# Stepwise edits to a minibinder for the chemotaxis protein CheW

The target is the purine-binding chemotaxis protein CheW from Thermotogota.

Target sequence: MAEKKEQAVAKREKIEEILSFKIGKQEFAFNVDSVELVIERAEITPVPKSRSYIEGVMNLRGRIVPVVDLTKLIHIETEADQHFENVLIVKHEGAEVGFFVNEVREVINVKESEIDTGARTDQLDQKVRGVVKRGKRLILFMDIDQIMKACEGE

Starting binder sequence: EFVYRHKDMSLRRKGKGRYLLLARTPRGRLYVLAFSSEEEAERVFRRYREDFEAFREFLRRFIEER

A model of the two together, with the target as the first chain:
């Protein structure tokens, strides 16, 4: 019996396209499939007594979209005085959320083997899929399902 | 994967019929708009590929349209 050549599918690593961005000195990424819009900061209407990570809401083409501080959501300290210049809008399974960011960097192709999941289990919330290294850059690749669940009020 | 690239603007194809238009400022910042139509994405790309400031203004107005 000819052994199926460990099917090319089984030996081929899946490639994820991720969009990296910075909040303070920390670099994060989402899979590009969830990315809808990166724009200059818009006016945000604060929401009294909302969760600490919710900075407010914005009107996006007639839709009310919550704007979230990702670092508060995942409990990572950052510089307190960072002025956010951009909003990154994601959409996943019908839900839309905006994130304040300092800078959106680039799209990166990442092999699954390049995603270091060990740091997630020891130090980071389940909201992180793993760490991606690019030279000296360490990029926190986020789990969009978990992030969106957290934004919905867990 | 890129569908088109011109100076500081590119159009990338994503699976499932999605497209990303990416524009980079001289300071290296990236602006992004997603599309579900290649025709619409190409139209916007061709409209703004030579005029980044017009693209920035387009995006600013984009959030205000209904």
């Amino acid at each position: 019996m000819a052994e199926k050549k460990e099917q090319a599918v089984a030996k081929r690593e899946k490639i994820e396209e991720i969009l990296s961005f910075k909040i303070g000195k920390q670099e994060f990424a989402f899979n590009v499939d969830s990315v809808e819009l990166v724009i200059e900061r818009a006016e945000i209407t604060p929401v009294p007594k909302s969760r600490s990570y919710i900075e407010g809401v914005m009107n996006l083409r007639g839709r009310i979209v919550p704007v979230v501080d990702l670092t508060k959501l995942i409990h990572i300290e950052t510089e307190a005085d960072q002025h956010f210049e951009n909003v990154l809008i994601v959409k996943h399974e019908g839900a839309e959320v905006g994130f304040f960011v300092n800078e959106v960097r680039e799209v990166i192709n990442v092999k699954e083997s390049e995603i270091d999941t060990g740091a997630r289990t020891d130090q980071l919330d389940q909201k992180v899929r793993g760490v991606v290294k690019r030279g000296k850059r360490l990029i926190l690749f986020m789990d969009i399902d978990q992030i969106m669940k957290a934004c919905e009020g867990e | 994967e890129f569908v088109y690239r011109h100076k500081d603007m590119s159009l990338r194809r994503k699976g499932k019929g999605r497209y990303l238009l990416l524009a980079r400022t001289p300071r290296g910042r990236l602006y992004v708009l997603a599309f579900s139509s290649e025709e619409e994405a190409e139209r916007v790309f061709r409209r703004y590929r030579e005029d980044f400031e017009a693209f920035r203004e387009f995006l600013r107005r984009f959030i205000e349209e209904r």

All structures and effects on binding described here come from computation, not from experiment.

## Step 1. Ala34Val

Binder Ala34, in the fourth strand, rests against target Glu36 and pairs with it backbone to backbone. Due to Ala34Val, the predicted interaction is undermined. Valine keeps these contacts, but binder Arg12 leaves target Val107 and binder Leu20 leaves target Val32. The branched side chain may slightly displace the sheet.

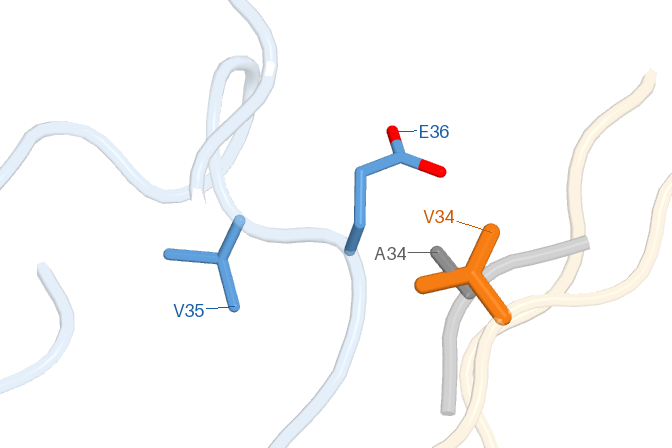
Ala34Val near target Val35 and Glu36, with the old side chain gray, the new one orange and target residues blue. In every panel, a dashed line is a polar contact in that particular model; the text goes by what most predictions agree on, which may be fewer bonds.

## Step 2. Leu20Ser + Val32Pro + Ala34Phe + Leu59Val

Binder Leu20 touches target Val32, binder Val32 and Ala34 pair with target Val38 and Glu36, and binder Leu59 grazes target Leu37 and Val38. The model output for these edits is greatly impaired binding, and the binder cannot be placed reliably. Proline lacks the amide hydrogen used in strand pairing and is a likely culprit, though its effect is not isolated.

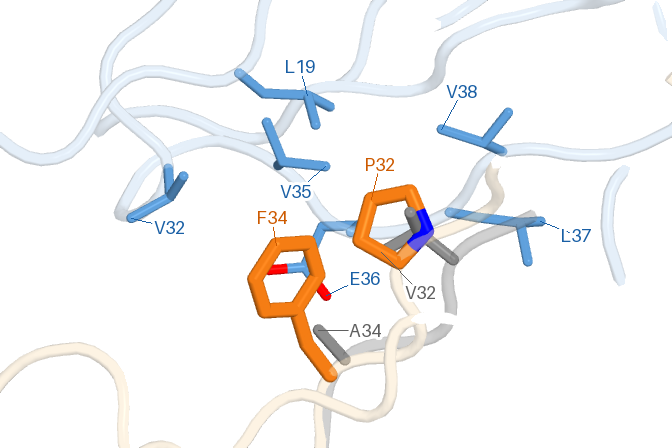
Val32Pro and Ala34Phe, laid onto the earlier pose, near target Val35, Glu36, Leu37 and Val38.

## Step 3. Ala23Ser + Val32Ala

Binder Ala23 has no steady target contact, while binder Val32 touches and pairs with target Val38. On evaluation, this binder is predicted to bind more strongly than the best design so far, and both edits are carried forward.

Ala32 retains the contacts with target Val38, and Ser23 makes no steady ones. Binder Leu20 trades target Val32 for Val35, and binder Leu30 gains target Arg105. A smaller residue 32 may let the strands settle together, although the two edits are not tested apart.

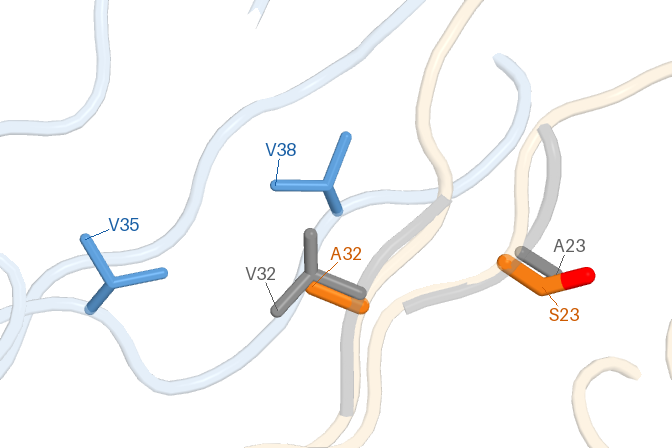
Val32Ala and Ala23Ser, with target Val35 and Val38.

## Step 4. Lys14Trp + Arg60Asn

Binder Lys14 hydrogen-bonds to the backbone of target Asp33 and Val35 and forms a salt bridge with target Glu36. Binder Arg60 only brushes target Glu40. The sequence containing these edits is predicted to bind far more loosely, and no dependable pose emerges. Tryptophan's bulk may fit poorly in the lysine's site, but Arg60Asn could also contribute.

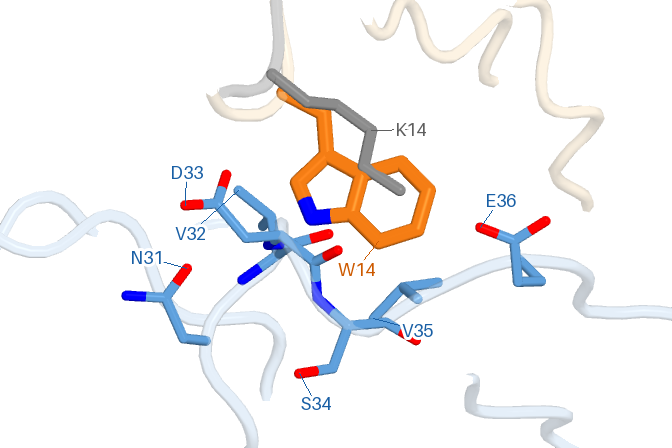
Lys14Trp, laid onto the earlier pose, near target Val32, Asp33, Val35 and Glu36.

## Step 5. Arg12Tyr

Binder Arg12, in the second strand, forms a salt bridge with target Glu17 and lies against target Val107. With the change to tyrosine, the computed outcome for binding is a large decline. The ring still reaches Val107, but the salt bridge disappears, as does the backbone pairing of binder Leu30 with target Val104. The positive charge probably helps anchor this side of the interface.

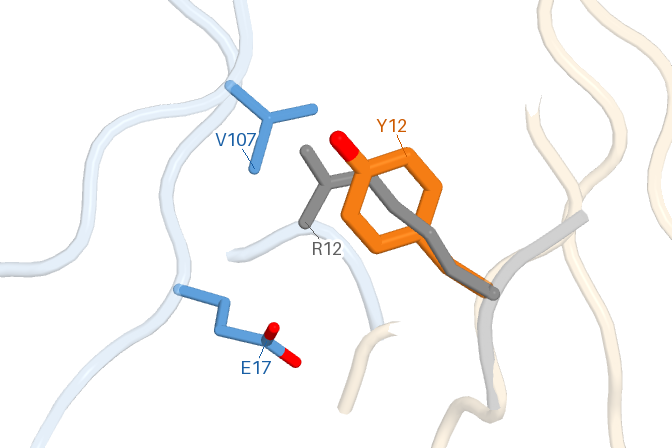
Arg12Tyr with target Glu17 and Val107.

## Step 6. Phe62Arg

Binder Phe62, in the second helix, lies against target Arg61 and bonds to it through its own backbone. Due to Phe62Arg, the modelled interaction is severely undermined. The new arginine sits near the like charge of target Arg61, and binder Leu30 again loses its pairing with target Val104. Repulsion in place of a favorable aromatic contact is the likely cause.

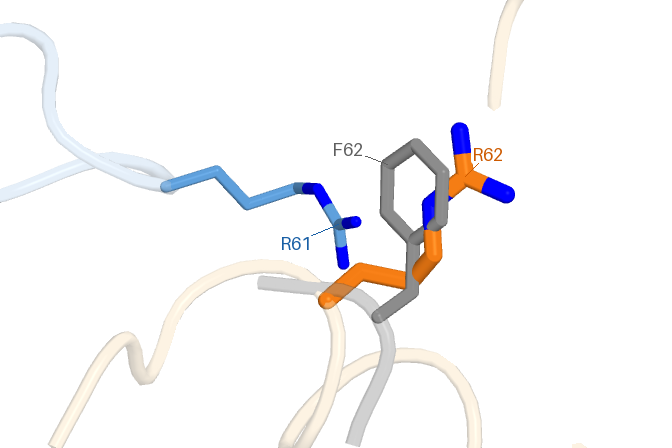
Phe62Arg with target Arg61.

## Step 7. Tyr31Leu + Ala32Asn

Binder Tyr31 contacts target Ile39 and Glu40, and binder Ala32 pairs with target Val38. The model output for these edits is sharply impaired binding, without a trustworthy pose. Leucine gives up the ring and its hydroxyl, while asparagine brings a polar group to a largely hydrophobic patch. Either could disturb the strand pairing.

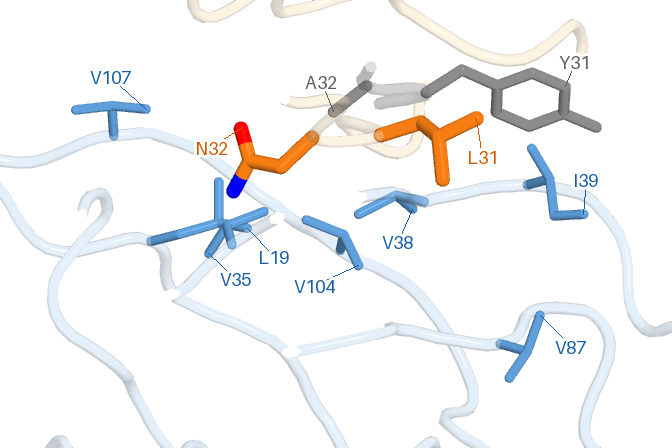
Tyr31Leu and Ala32Asn, laid onto the earlier pose, near target Leu19, Val35, Val38 and Ile39.

## Step 8. Glu1Gly + Lys14Asn + Leu21Val + Phe62Arg

The backbone of binder Glu1 bonds to target Glu17. Binder Lys14 engages target Asp33, Val35 and Glu36, binder Leu21 has no steady partner, and binder Phe62 meets target Arg61. This binder is predicted to bind much more weakly than the best design so far.

Gly1 keeps its backbone bond, and Val21 still lacks a partner. Asn14 touches target Asp33 without the lysine's polar bonds, and Arg62 again faces target Arg61. Step 6 suggests that Phe62Arg could suffice to explain the loss.

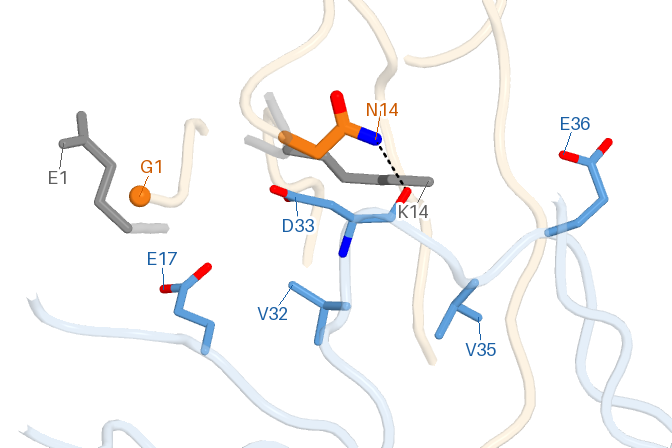
Lys14Asn and Glu1Gly, with target Glu17, Asp33, Val35 and Glu36.

## Step 9. Arg13Ile

Binder Arg13 makes only glancing contact with target Glu17. The sequence containing Arg13Ile is expected to bind more loosely. Isoleucine is equally peripheral, while binder Gly15 loses its bond to target Asp33 and other contacts come and go. The contacts offer no clear explanation.

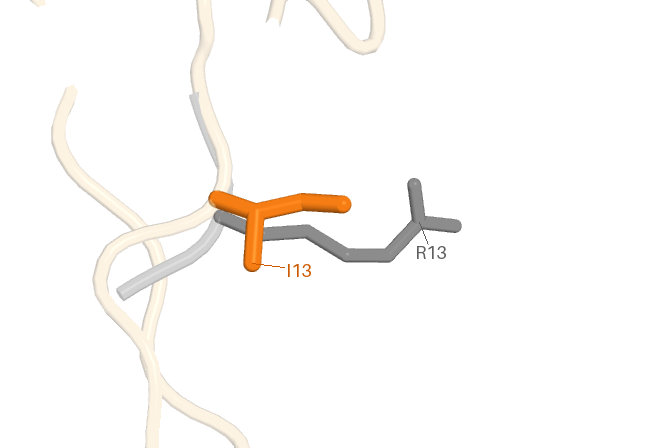
Arg13Ile, with no target residue close enough to be drawn.

## Step 10. Glu65Val

Binder Glu65, in the C-terminal tail, lightly touches target Arg61 and Gly62. With the change to valine, the predicted outcome for binding is a decline. Val65 finds no steady partner, and the tail rearranges: binder Glu64 pairs with target Asn59, while binder Phe62 and Ile63 lose their backbone bonds to target Arg61. The negative charge may help hold this end near the arginine.

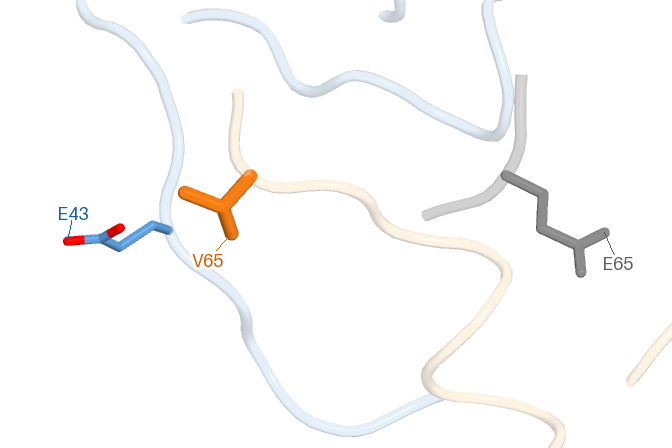
Glu65Val, with the old binder laid onto the new pose and target Glu43 drawn.

## Step 11. Gly15Lys

Binder Gly15, in the loop after the second strand, bonds through its backbone to target Asp33. Due to Gly15Lys, the predicted interaction is reinforced, and the edit is carried forward. Lysine keeps that bond, rests against the aspartate and forms a salt bridge with it. Adding a complementary charge without disturbing other contacts probably explains the gain.

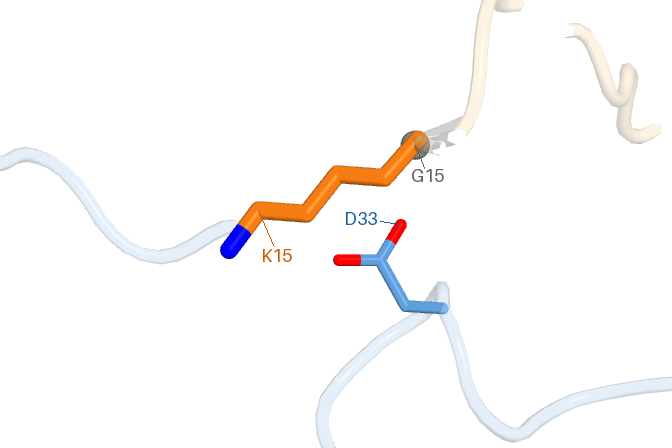
Gly15Lys with target Asp33.

## Step 12. Lys16Asn + Phe62Trp + Ile63Ala + Arg66Gln

Binder Lys16 has no steady contact. Binder Phe62 and Ile63 bond through their backbones to target Arg61, which binder Arg66 grazes, and Ile63 also touches target Ile39 and Leu60. The model output for these edits is improved binding, and all four are carried forward.

Asn16 hydrogen-bonds with target Asp33, although binder Lys15 gives up its salt bridge there and binder Lys14 loses the one with target Glu36. Trp62 spans target Leu37 and Arg61, Ala63 keeps only its backbone bond, and Gln66 stays marginal. The new loop bonds, the broader ring and the removal of a positive charge near target Arg61 may all help, but none is isolated.

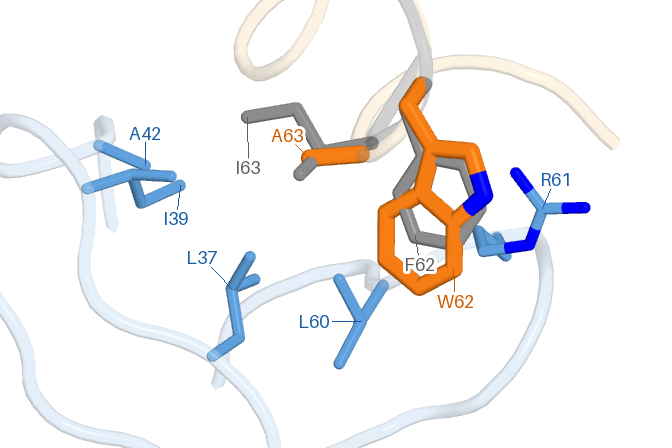
Ile63Ala and Phe62Trp, with target Leu37, Ile39, Leu60 and Arg61.

## Step 13. Leu30Glu

Binder Leu30 pairs with the backbone of target Val104 and lies against target Val104, Arg105 and Glu106. On evaluation, this binder is predicted to bind far more weakly than the best design so far. Glu30 only touches Val104, the pairing is gone, and binder Leu20 leaves target Val32 and Val35. A carboxylate is probably costly to bury here, particularly near target Glu106.

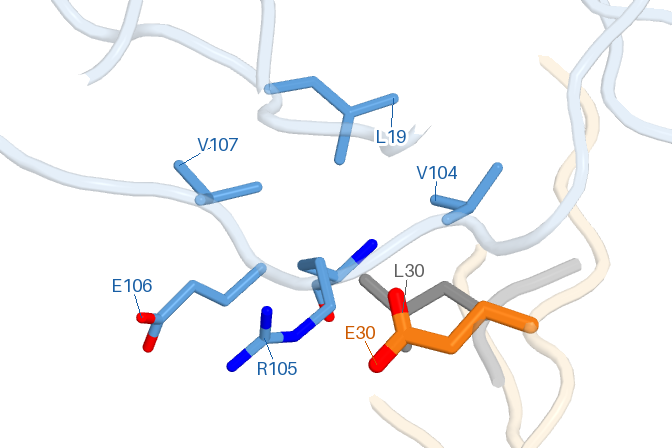
Leu30Glu with target Leu19, Val104, Arg105, Glu106 and Val107.

## Step 14. Arg12Tyr + Glu65Val

Binder Arg12 forms a salt bridge with target Glu17 and touches target Val107, and binder Glu65 now bridges to target Arg61. The sequence containing these edits is predicted to bind more loosely. Tyr12 hydrogen-bonds to target Glu17 and touches target Val32 and Val107, while Val65 rests against target Arg61. These neutral contacts apparently do not replace the charge pairs, in line with steps 5 and 10.

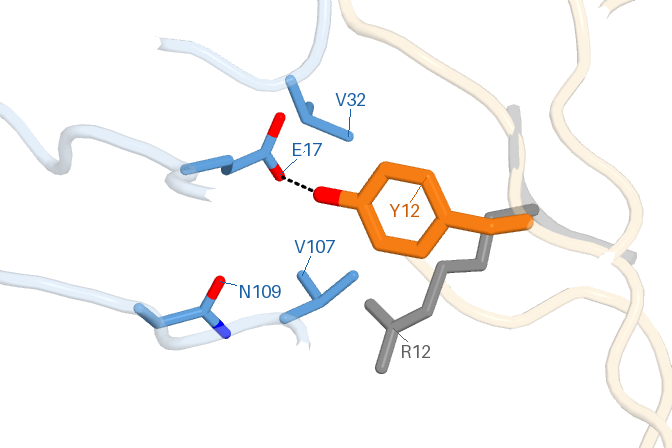
Arg12Tyr with target Glu17, Val32, Val107 and Asn109.

## Step 15. Lys14Ile + Ala32Gly

Binder Lys14 bonds to the backbone of target Val32, Asp33 and Val35, and binder Ala32 touches and pairs with target Val38. With these edits, the computed outcome for binding is essentially no change, and neither is kept.

Ile14 lies against target Val32 and Asp33 without hydrogen bonds. Gly32 keeps the strand pairing, and binder Tyr31 takes up contact with target Val38. Both positions seem to have some latitude, although opposing effects could be cancelling.

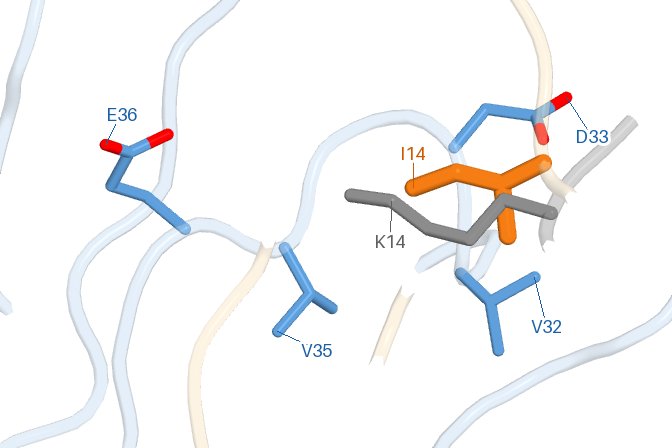
Lys14Ile with target Val32, Asp33, Val35 and Glu36.

## Step 16. Lys14Tyr + Phe52Pro + Glu57Ala + Trp62Arg

Binder Lys14 bonds to target Val32, Asp33 and Val35, and binder Trp62 covers target Leu37 and Arg61. Binder Phe52 and Glu57, in the second helix, have no steady target contact. Due to these edits, the predicted interaction is badly undermined.

Tyr14 touches target Glu17 and Val32 without the lysine's bonds, and binder Lys15 and Asn16 lose backbone bonds to target Asp33. Arg62 again approaches target Arg61, and Pro52 may distort the helix. The loss cannot be assigned to one edit.

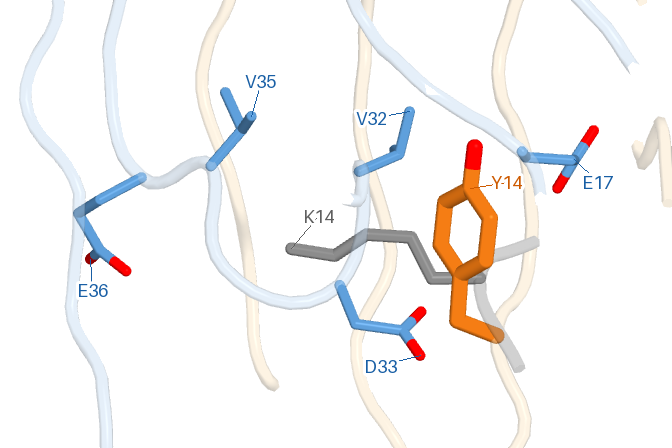
Lys14Tyr with target Glu17, Val32, Asp33, Val35 and Glu36.

## Step 17. Ala32Tyr

Binder Ala32 sits against target Val38 and pairs with its backbone. The model output for Ala32Tyr is strongly impaired binding. Tyrosine keeps the pairing, reaches target Leu19, Val35, Glu36 and Leu37, and bonds to the target backbone. However, binder Arg12 leaves target Val107, and binder Lys14 and Lys15 lose contacts with target Asp33. The ring probably acts as a wedge, gaining local contacts at its neighbors' expense.

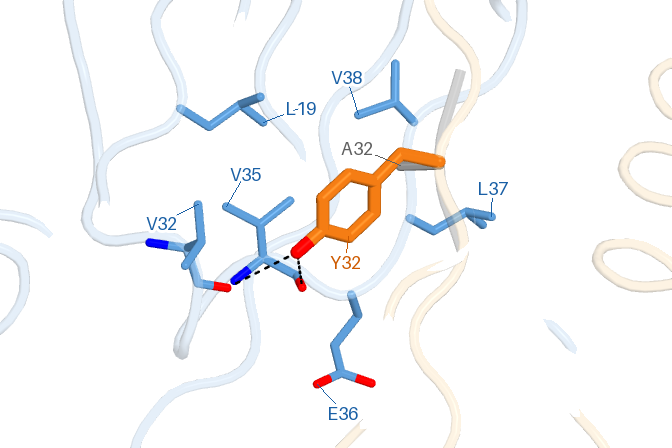
Ala32Tyr with target Leu19, Val32, Val35, Glu36, Leu37 and Val38.

## Step 18. Arg18Lys + Arg29Gln

Binder Arg18 forms a salt bridge with target Glu36, and binder Arg29 forms one with target Glu85 while touching target Glu103. This binder is predicted to bind about as strongly as the best design so far, and the edits are not kept. Lys18 has no steady contact, while Gln29 retains target Glu103 and bonds to the backbone of target Val104. The lost bridges may contribute little, or the new bond may compensate.

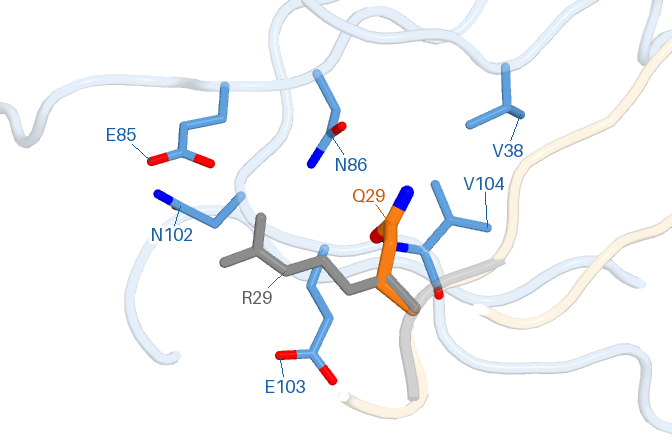
Arg29Gln with target Glu85, Asn86, Glu103 and Val104.

## The final design and what the predictions favor

The best design overall comes from step 12 and carries Gly15Lys + Lys16Asn + Ala23Ser + Val32Ala + Phe62Trp + Ile63Ala + Arg66Gln. It is predicted to bind far better than the starting design, with a confidently modelled interface.

Final binder sequence: EFVYRHKDMSLRRKKNGRYLLLSRTPRGRLYALAFSSEEEAERVFRRYREDFEAFREFLRRWAEEQ

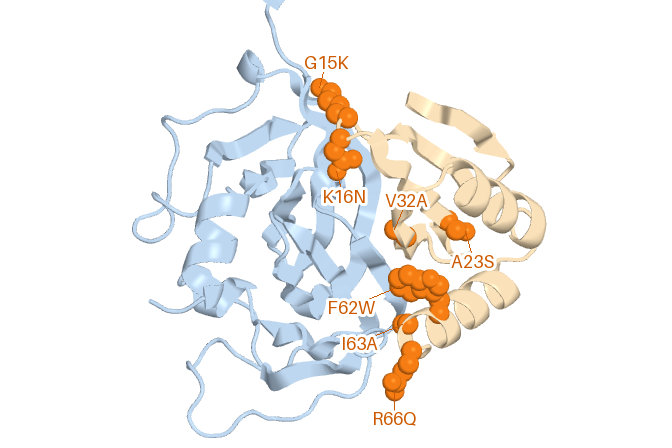
The final complex, with the target pale blue, the binder pale orange and side chains that differ from the start as orange spheres.

The predictions favor a binder strand whose residues 30, 32 and 34 pair with the backbone of target Val104, Val38 and Glu36. Hydrophobic leucine suits position 30, and alanine suits 32 and 34, where room appears limited. Binder Tyr31 adds contact with target Ile39 and Glu40.

Around this strand, they favor arginine at binder position 12, facing target Glu17, and a loop of Lys14, Lys15 and Asn16 that hydrogen-bonds around target Asp33, though Lys14 may be replaceable. Near target Arg61, they favor an aromatic residue at binder position 62 and glutamate at 65. The salt bridges from binder Arg18 and Arg29 appear less important.

The predictions argue against bulk at binder positions 32 and 34, a negative charge at 30, a positive charge at 62, and removing the charge at 12 or 65. Proline in the pairing strand and large rings at position 14 are also suspect, though they appear only alongside other edits.